Fitting a nanobody to an Asgard DtxR-type protein

How do you grip a surface where charged side chains sit among greasy ones? Covering the grease is favorable, but every charge pulled out of water needs a new partner. That was the problem posed by our target, an HTH DtxR-type domain-containing protein from the Asgard archaea.

Here is the target sequence: MEMTKALEDYLKTIYTIETERGSVGVSDIAETMNVKAPSVTTALQRLRKLGLVDYQPYQEVHLTEKGFRVASKIQERFQVLYDFLLLLGIGDEIANLDACEIEHVAHRETIACLTEFLKFMREGPRMPKWLSCFKEFQESGKFPEQCSGL

And here is the starting nanobody: EVQLQASGGGLVQAGGSLRLSCAASGRNIELYSTAWFRQAPGKEREFVTAIGGFSDRTSYTDSVKGRFTISRDNAKNTVYLEMNSLKPEDTAVYYCATVFGSNIRFSAHPRVFDYWGQGTQVTVSS

Modelled complex:
């Protein structure tokens, strides 16, 4: 039994709620994903069979150790895309929607390269001047004079 | 590696104010989400407030809303916590922590954060 994109979205949602609130109910998932409770319970039984969640009817949902590791990896891919879109100046709402869609269709190699780009920015010892220059260019439509020597 | 130094704690009377600082010795604090946690004696470490990387997005636990304000000074590579109208129940060791990136659904769980500062003691007397 393989993970579908729909099941990945459920697992990611469970991860987000558990890490934010400490507990996860069927109603929390249904509200967050804008779906009906029977759809949530069906997905939870599929995830349980994959060994990713501990779930009993009418009880709280918990990630297994395996489920936490899988969800963390999936969330990391979304986060890379989301952070990249914000870096370009895209607003929170659109960045969230687009990161979700791109995550589902992007090849592994694309995500890997973006991950390396963000890691490069993370580990750099100074604020990237080119980023400041890019943001100024976006605002004015003109290449800033102080950036000509880059 | 980001190194964090939390400071500004002290003893203050109820109703008073303090300003905590979380100074980073690494660079790019603008690119990091930063949170304050606190731990009272005998209690688990709890989320207080956070400011997101790349953005001015902030979040606050209910008990501090309206009294505490988080801010970031990118020039000084420092995050501040302004604490006003302090109460005895605010007494705790306060910790700052960071993680790279921005998150619109900012998580307040301690396991999310990669780098932690040493704590600074805040004591509010009645």
């Amino acid at each position: 039994m393989e993970m579908t994109k729909a099941l990945e979205d459920y697992l990611k949602t469970i991860y987000t709620i558990e890490t934010e609130r400490g507990s996860v109910g069927v109603s929390d998932i249904a509200e967050t994903m804008n779906v009906k409770a029977p759809s949530v319970t069906t997905a939870l039984q599929r995830l349980r069979k994959l060994g990713l969640v501990d779930y009993q009817p009418y009880q709280e949902v918990h990630l297994t150790e395996k489920g936490f590791r899988v969800a963390s990896k999936i969330q990391e891919r979304f986060q890379v895309l989301y952070d990249f879109l914000l870096l370009l100046g895209i607003g929170d709402e659109i960045a969230n929607l687009d990161a979700c869609e791109i995550e589902h269709v992007a090849h592994r190699e694309t995500i890997a390269c973006l991950t390396e780009f963000l890691k490069f920015m993370r580990e750099g010892p100074r604020m990237p001047k080119w980023l400041s220059c890019f943001k100024e260019f976006q605002e004015s439509g003109k290449f800033p004079e102080q950036c000509s020597g880059l | 590696e980001v190194q964090l130094q939390a400071s500004g704690g002290g003893l203050v009377q109820a109703g008073g104010s303090l300003r905590l600082s979380c100074a980073a010795s690494g660079r790019n604090i603008e690119l990091y989400s930063t949170a304050w946690f606190r731990q009272a004696p005998g209690k688990e470490r709890e989320f207080v407030t956070a400011i997101g990387g790349f953005s001015d997005r902030t979040s606050y636990t209910d008990s501090v809303k309206g009294r505490f304000t988080i801010s970031r000074d990118n020039a000084k590579n420092t995050v501040y916590l302004e604490m006003n109208s302090l109460k005895p129940e605010d007494t705790a060791v306060y910790y700052c922590a960071t993680v790279f990136g921005s998150n619109i659904r900012f998580s307040a769980h301690p396991r999310v954060f990669d780098y932690w500062g040493q704590g600074t003691q805040v004591t509010v007397s009645s």

Every structure and every change in binding here was computed, and none was measured at the bench. Residues are numbered sequentially along each chain, without an antibody numbering scheme.

At the start, the binder's CDR3 loop made most of the contacts, including a salt bridge from Asp114 to the target's Arg122. In CDR2, Phe54 lay against the target's Asp83 and Leu87, and in CDR1, Glu30 met the target's Met127.

The first design was Arg27Trp + Ile104Leu, in CDR1 and CDR3, where neither old residue touched the target consistently. Introduce that pair, and what you got was no real shift in predicted binding. Trp27 found no partner, while Leu104 settled against the target's Phe78, Gln79 and Tyr82. Extra contact evidently did not guarantee a gain, and the starting nanobody remained the running best.

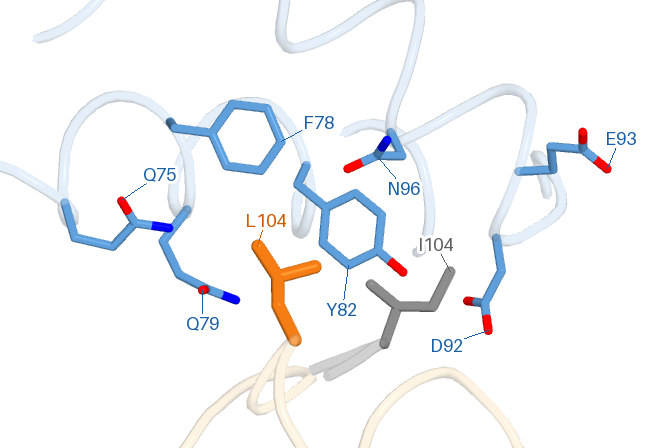
Ile104Leu is shown near the target's Phe78, Gln79 and Tyr82, with the old side chain gray, the new one orange and target residues blue. Dashes in these pictures mark polar contacts in a single prediction; only those that persist from model to model count as bonds in the text.

Next came Asn103Arg + Phe106Tyr, both in CDR3. Asn103 had hydrogen-bonded to the target's Gln79, and Phe106 had no lasting contact. In silico, the pair raised affinity for the target, and this became the running best. Arg103 still leaned on Gln79, while Tyr106 reached the target's Thr19 and hydrogen-bonded to its Gln75. The added hydroxyl may have anchored the ring, though either change could have been responsible.

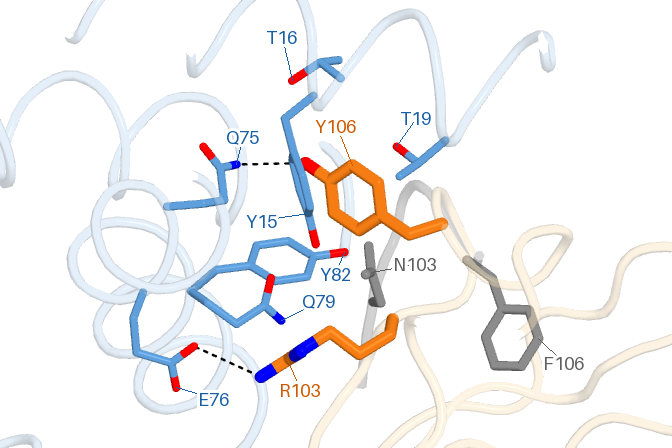
Asn103Arg + Phe106Tyr is shown with the target's Thr19, Gln75 and Gln79.

Tyr32Gly + Phe100Trp altered two rings, in CDR1 and CDR3, that both rested on the target's Arg122. With these engineered in, the target was predicted to find the binder a looser partner, and they were dropped. The complex could not be placed reliably, so there were no new contacts to read. Perhaps glycine removed support for the arginine, or tryptophan crowded it.

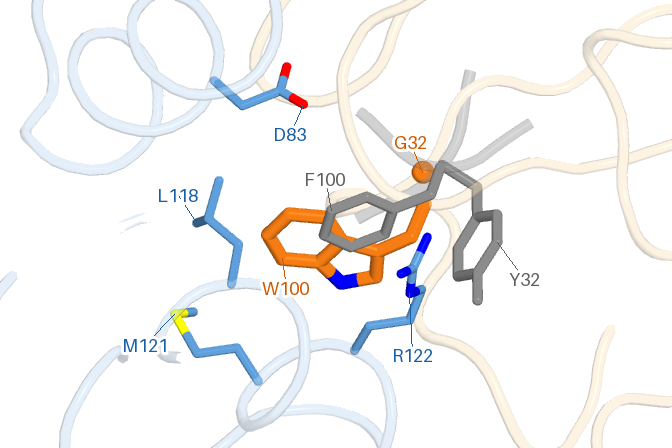
Tyr32Gly + Phe100Trp is shown with the target's Leu118, Met121 and Arg122.

Tyr32Val + Arg105Ile changed the same tyrosine, along with a CDR3 arginine that formed a salt bridge to the target's Glu20. After these changes, the computed affinity was about the same, and the running best stood. Val32 still touched the target's Arg122, while Ile105 lay against its Glu20 and made a backbone hydrogen bond with its Thr19. The binder also shifted, so new contacts may have offset lost ones.

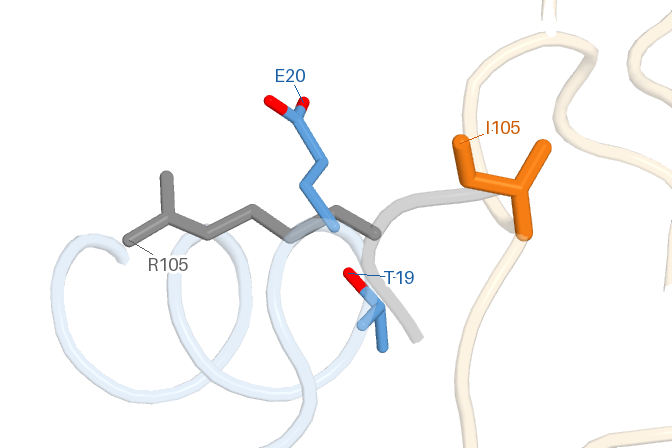
Arg105Ile is shown by the target's Thr19 and Glu20, with the old binder laid onto the new pose.

Then came Ser102Ala + Ser107Ala in CDR3. Ser102 had backbone hydrogen bonds to the target's Gln79 and Asp83, and Ser107 had no regular partner. The modelled interaction was essentially undisturbed by the pair, which was not kept. Ala102 preserved those bonds and also touched the target's Tyr82, while Ala107 stayed free. Apparently neither hydroxyl mattered much in this pose.

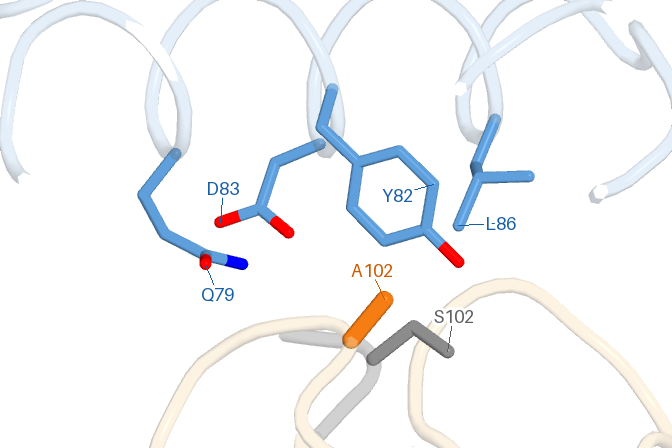
Ser102Ala is shown with the target's Gln79, Tyr82, Asp83 and Leu86.

In Arg57Phe + Gly101Glu, the CDR2 arginine had formed a salt bridge with the target's Asp92, and the CDR3 glycine had grazed its Asp83. Introduce these, and what you got was a steep decline in predicted binding, so the running best stayed. No trustworthy arrangement of the complex emerged. Removing a positive charge and adding a negative one, each near an aspartate, was plausibly a poor match, and glutamate may also have lacked room.

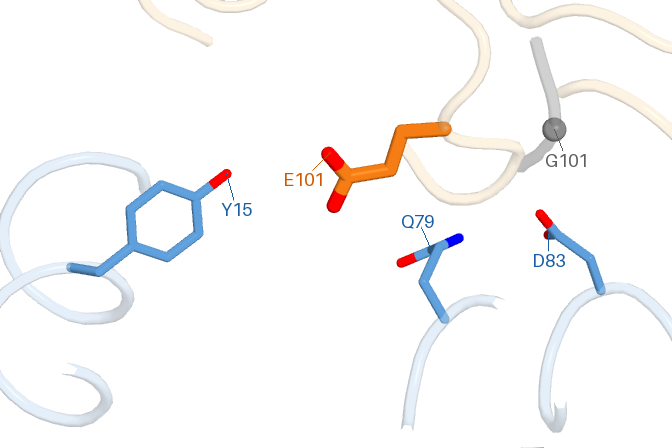
Gly101Glu is shown near the target's Tyr15, Gln79 and Asp83, with the variant laid onto the earlier pose.

Thr34Val + His109Ser paired a CDR1 threonine that had no steady contact with a CDR3 histidine lying against the target's Glu18 and Thr19. In silico, affinity rose, and both changes were carried forward. Val34 remained out of contact, and Ser109 touched only Thr19. The contacts did not explain the gain, although a smaller residue might have let the loop sit more comfortably.

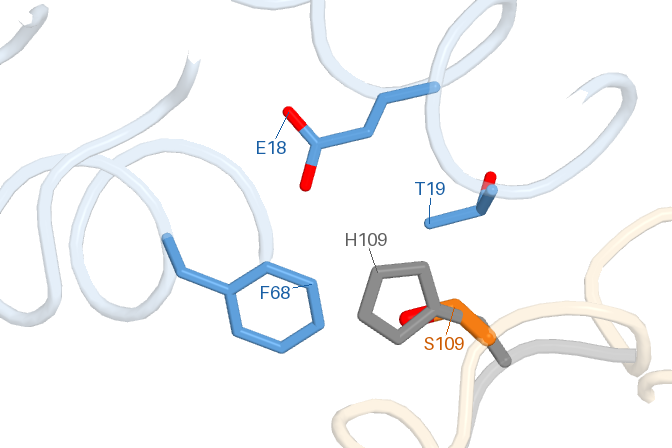
His109Ser is shown with the target's Glu18, Thr19 and Phe68.

Next was Tyr32Trp + Ser107Val. Tyr32 had rested on the target's Arg122, and Ser107 had just brushed its Thr19. With this pair built in, the target was expected to find the binder a far tighter partner, and this became the running best. Trp32 stayed on Arg122, and Val107 made a backbone-to-backbone hydrogen bond with Thr19. A broad indole suits arginine's flat charged group, and valine favors an extended backbone, so either may have helped.

The whole binder also moved. Its Arg27 now bonded to the backbone of the target's Arg122, its Glu30 and Leu31 met the target's Met127, and its Phe54 left the target's Asp83 and Leu87.

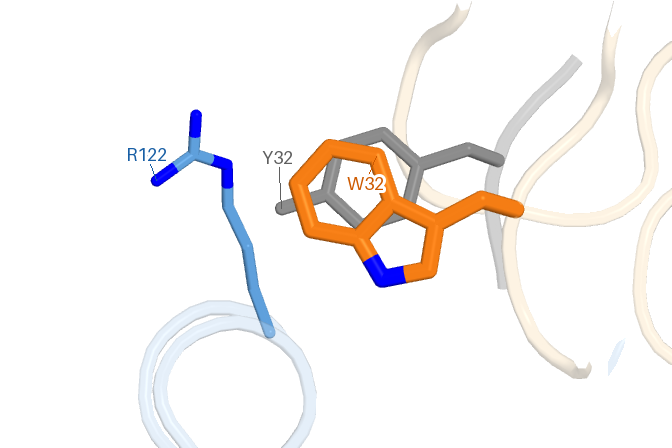
Tyr32Trp is shown beside the target's Arg122.

Then came Arg27Gly + Tyr106Arg. In the new pose, Arg27 hydrogen-bonded to the backbone of the target's Arg122, Glu123 and Gly124. Tyr106 sat among the target's Thr16, Glu20, Phe78 and Tyr82, and hydrogen-bonded to its Asn96. After these changes, predicted affinity was far lower, and they were discarded. The binder shifted, Gly27 held nothing, and Arg106 only skimmed Glu20. An opposite charge near that glutamate apparently could not make up for what both positions had lost.

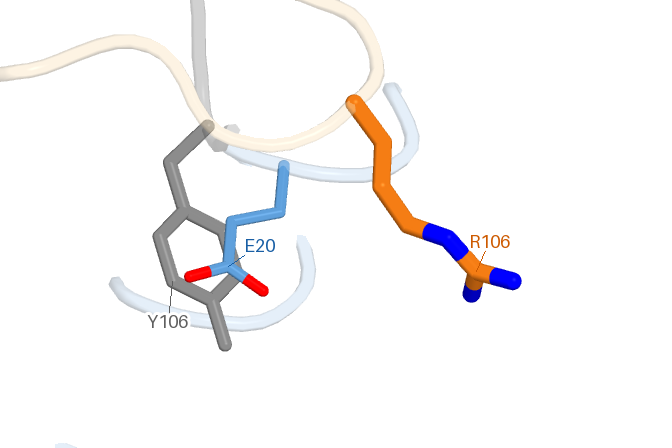
Tyr106Arg is shown by the target's Glu20, with the old binder laid onto the new pose.

Arg27Thr + Tyr106Gly replaced the same backbone-binding arginine and the same nestled ring. Due to this pair, the modelled interaction was badly undermined, and the running best stood. Thr27 made no lasting contact, and Gly106 merely grazed the target's Thr19 and Glu20. Threonine was probably too short to stand in for arginine, and glycine had nothing to fill the ring's place.

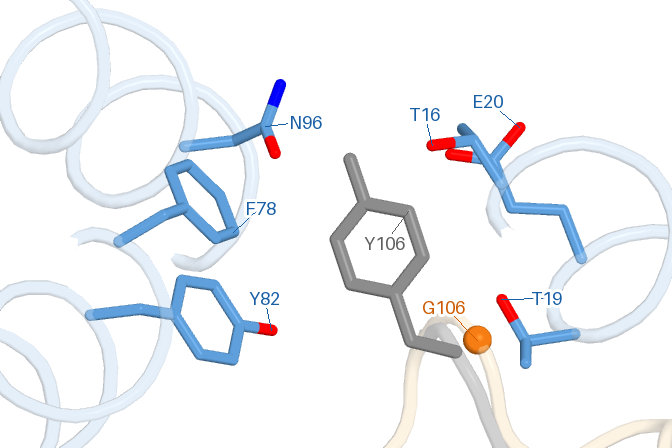
Tyr106Gly is shown with the target's Thr16, Glu20, Phe78, Tyr82 and Asn96.

Trp32Gln + Tyr106Ser changed that ring again, this time with the tryptophan that covered the target's Arg122. Introduce these, and what you got was a large drop in computed binding, so neither was kept. Gln32 lost hold of Arg122, and Ser106 hardly reached the target's Thr19 and Glu20. A hydroxyl on so short a side chain presumably could not do tyrosine's job, though losing the indole may have cost as well.

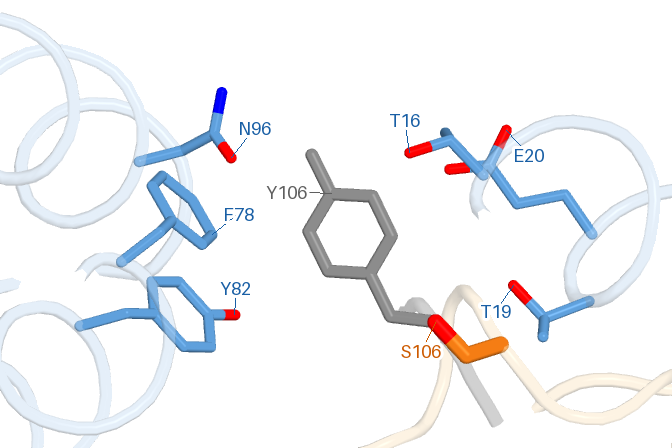
Tyr106Ser is shown with the target's Thr19, Glu20, Phe78, Tyr82 and Asn96.

In Arg103Tyr + Tyr106Val, the ring was changed alongside an arginine that lay across the target's Gln79 and Tyr82 and formed a salt bridge with its Asp83. In silico, affinity fell sharply, and the design was set aside. Tyr103 made only glancing contact with the target's Gln79, as did Val106 with its Thr19. The lost charge pair and valine's short reach were both likely contributors.

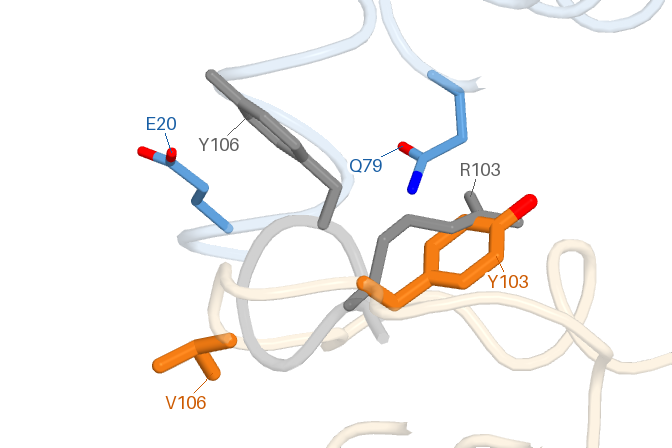
Arg103Tyr + Tyr106Val is shown by the target's Glu20 and Gln79, with the old binder laid onto the new pose.

Ser102Ala + Ile104Leu revisited two earlier changes. Ser102 now sat against the target's Leu86, and Ile104 still had no consistent partner. With these engineered in, the target was predicted to find the binder a looser partner, and the running best stayed. Ala102 scarcely met Leu86, Leu104 only brushed the target's Tyr82, and the binder's Arg103 came away from that tyrosine. Each change had appeared in a neutral design before, so their effect seemed to depend on the pose or the pairing.

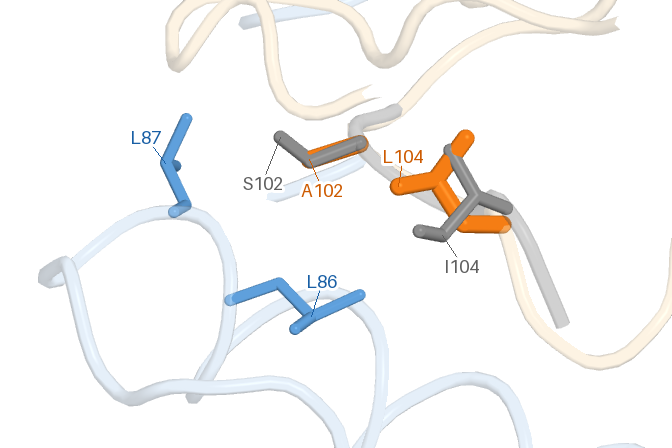
Ser102Ala + Ile104Leu is shown with the target's Leu86 and Leu87.

Leu31Trp + Val107Leu enlarged two hydrophobic residues. Leu31 had fitted against the target's Met127, Pro128 and Leu131, and Val107 had its backbone bond to the target's Thr19. After these changes, the expected affinity was much lower, and neither was retained. Leu107 kept the bond, but Trp31 lost Pro128, and the binder's Phe54 left the target's Met127 and Lys135. Extra bulk may have disrupted this hydrophobic cluster, though leucine could also have altered the CDR3 loop.

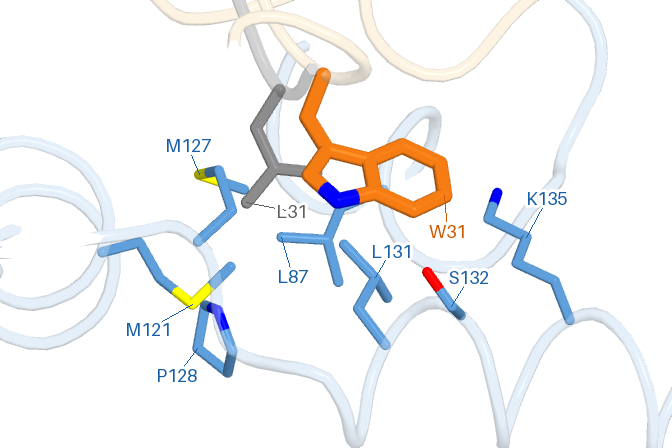
Leu31Trp is shown with the target's Met127, Pro128, Leu131 and Lys135.

Tyr106Phe + Arg111Lys changed the tyrosine bonded to the target's Asn96, and a CDR3 arginine that paired with the target's Glu18, bonded to its Leu63 backbone and lay on its Phe68. Due to these changes, the predicted interaction was severely undermined, and the running best stood. Phe106 touched the target's Thr16, Thr19 and Glu20 but no longer its Phe78, Tyr82 or Asn96, and Lys111 kept only Phe68. Both swaps looked conservative, yet each removed hydrogen-bonding groups that probably held the side chain in place.

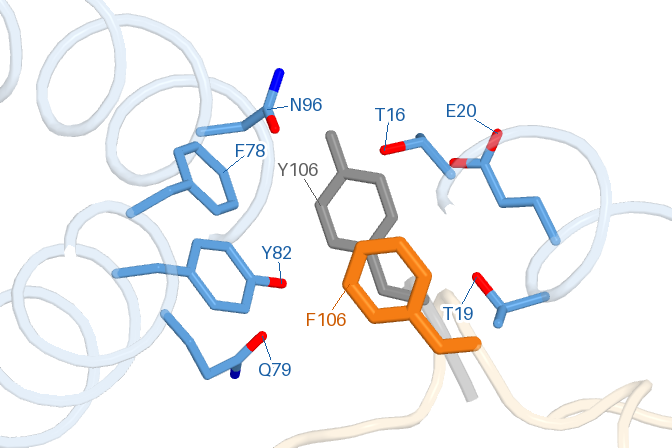
Tyr106Phe is shown with the target's Thr16, Thr19, Glu20, Phe78, Tyr82 and Asn96.

The best design overall therefore carried Tyr32Trp + Thr34Val + Asn103Arg + Phe106Tyr + Ser107Val + His109Ser. It was predicted to bind far better than the start, with a confidently modelled interface.

Here is its sequence: EVQLQASGGGLVQAGGSLRLSCAASGRNIELWSVAWFRQAPGKEREFVTAIGGFSDRTSYTDSVKGRFTISRDNAKNTVYLEMNSLKPEDTAVYYCATVFGSRIRYVASPRVFDYWGQGTQVTVSS

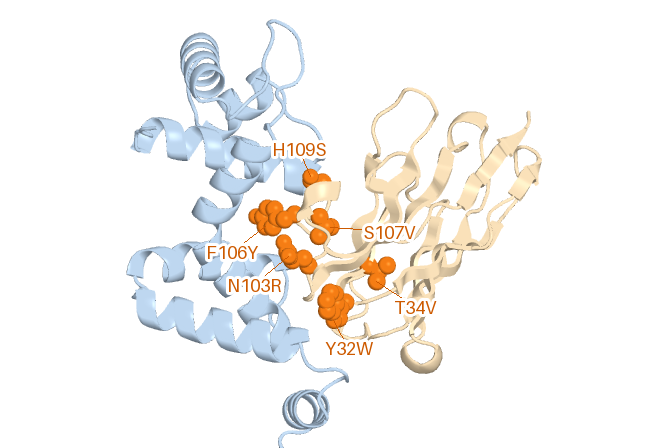
The whole final complex is shown with the target pale blue, the binder pale orange and the side chains that differ from the start as orange spheres.

So what did this target want? Changes always came in pairs, so each residue's role remains an inference. In CDR3, the predictions favored tyrosine at 106, its ring against the target's Phe78 and Tyr82 and its hydroxyl within reach of the target's Asn96. They favored arginines at 103, 105 and 111, facing the target's acidic Asp83, Glu20, Asp92 and Glu18, and compact valine at 107 and serine at 109 along its Thr19.

Around the target's Arg122, the favored binder offered aromatic Trp32 and Phe100, acidic Asp114, and a long Arg27 to reach the backbone. Its Leu31 and Phe54 covered the greasy patch at the target's Met127 and Leu131. The predictions argued against designs that replaced the binder's Tyr106, stripped the side chain from 32, enlarged 31 and 107 together, or gave up paired arginines and brought negative charge toward the acidic helices.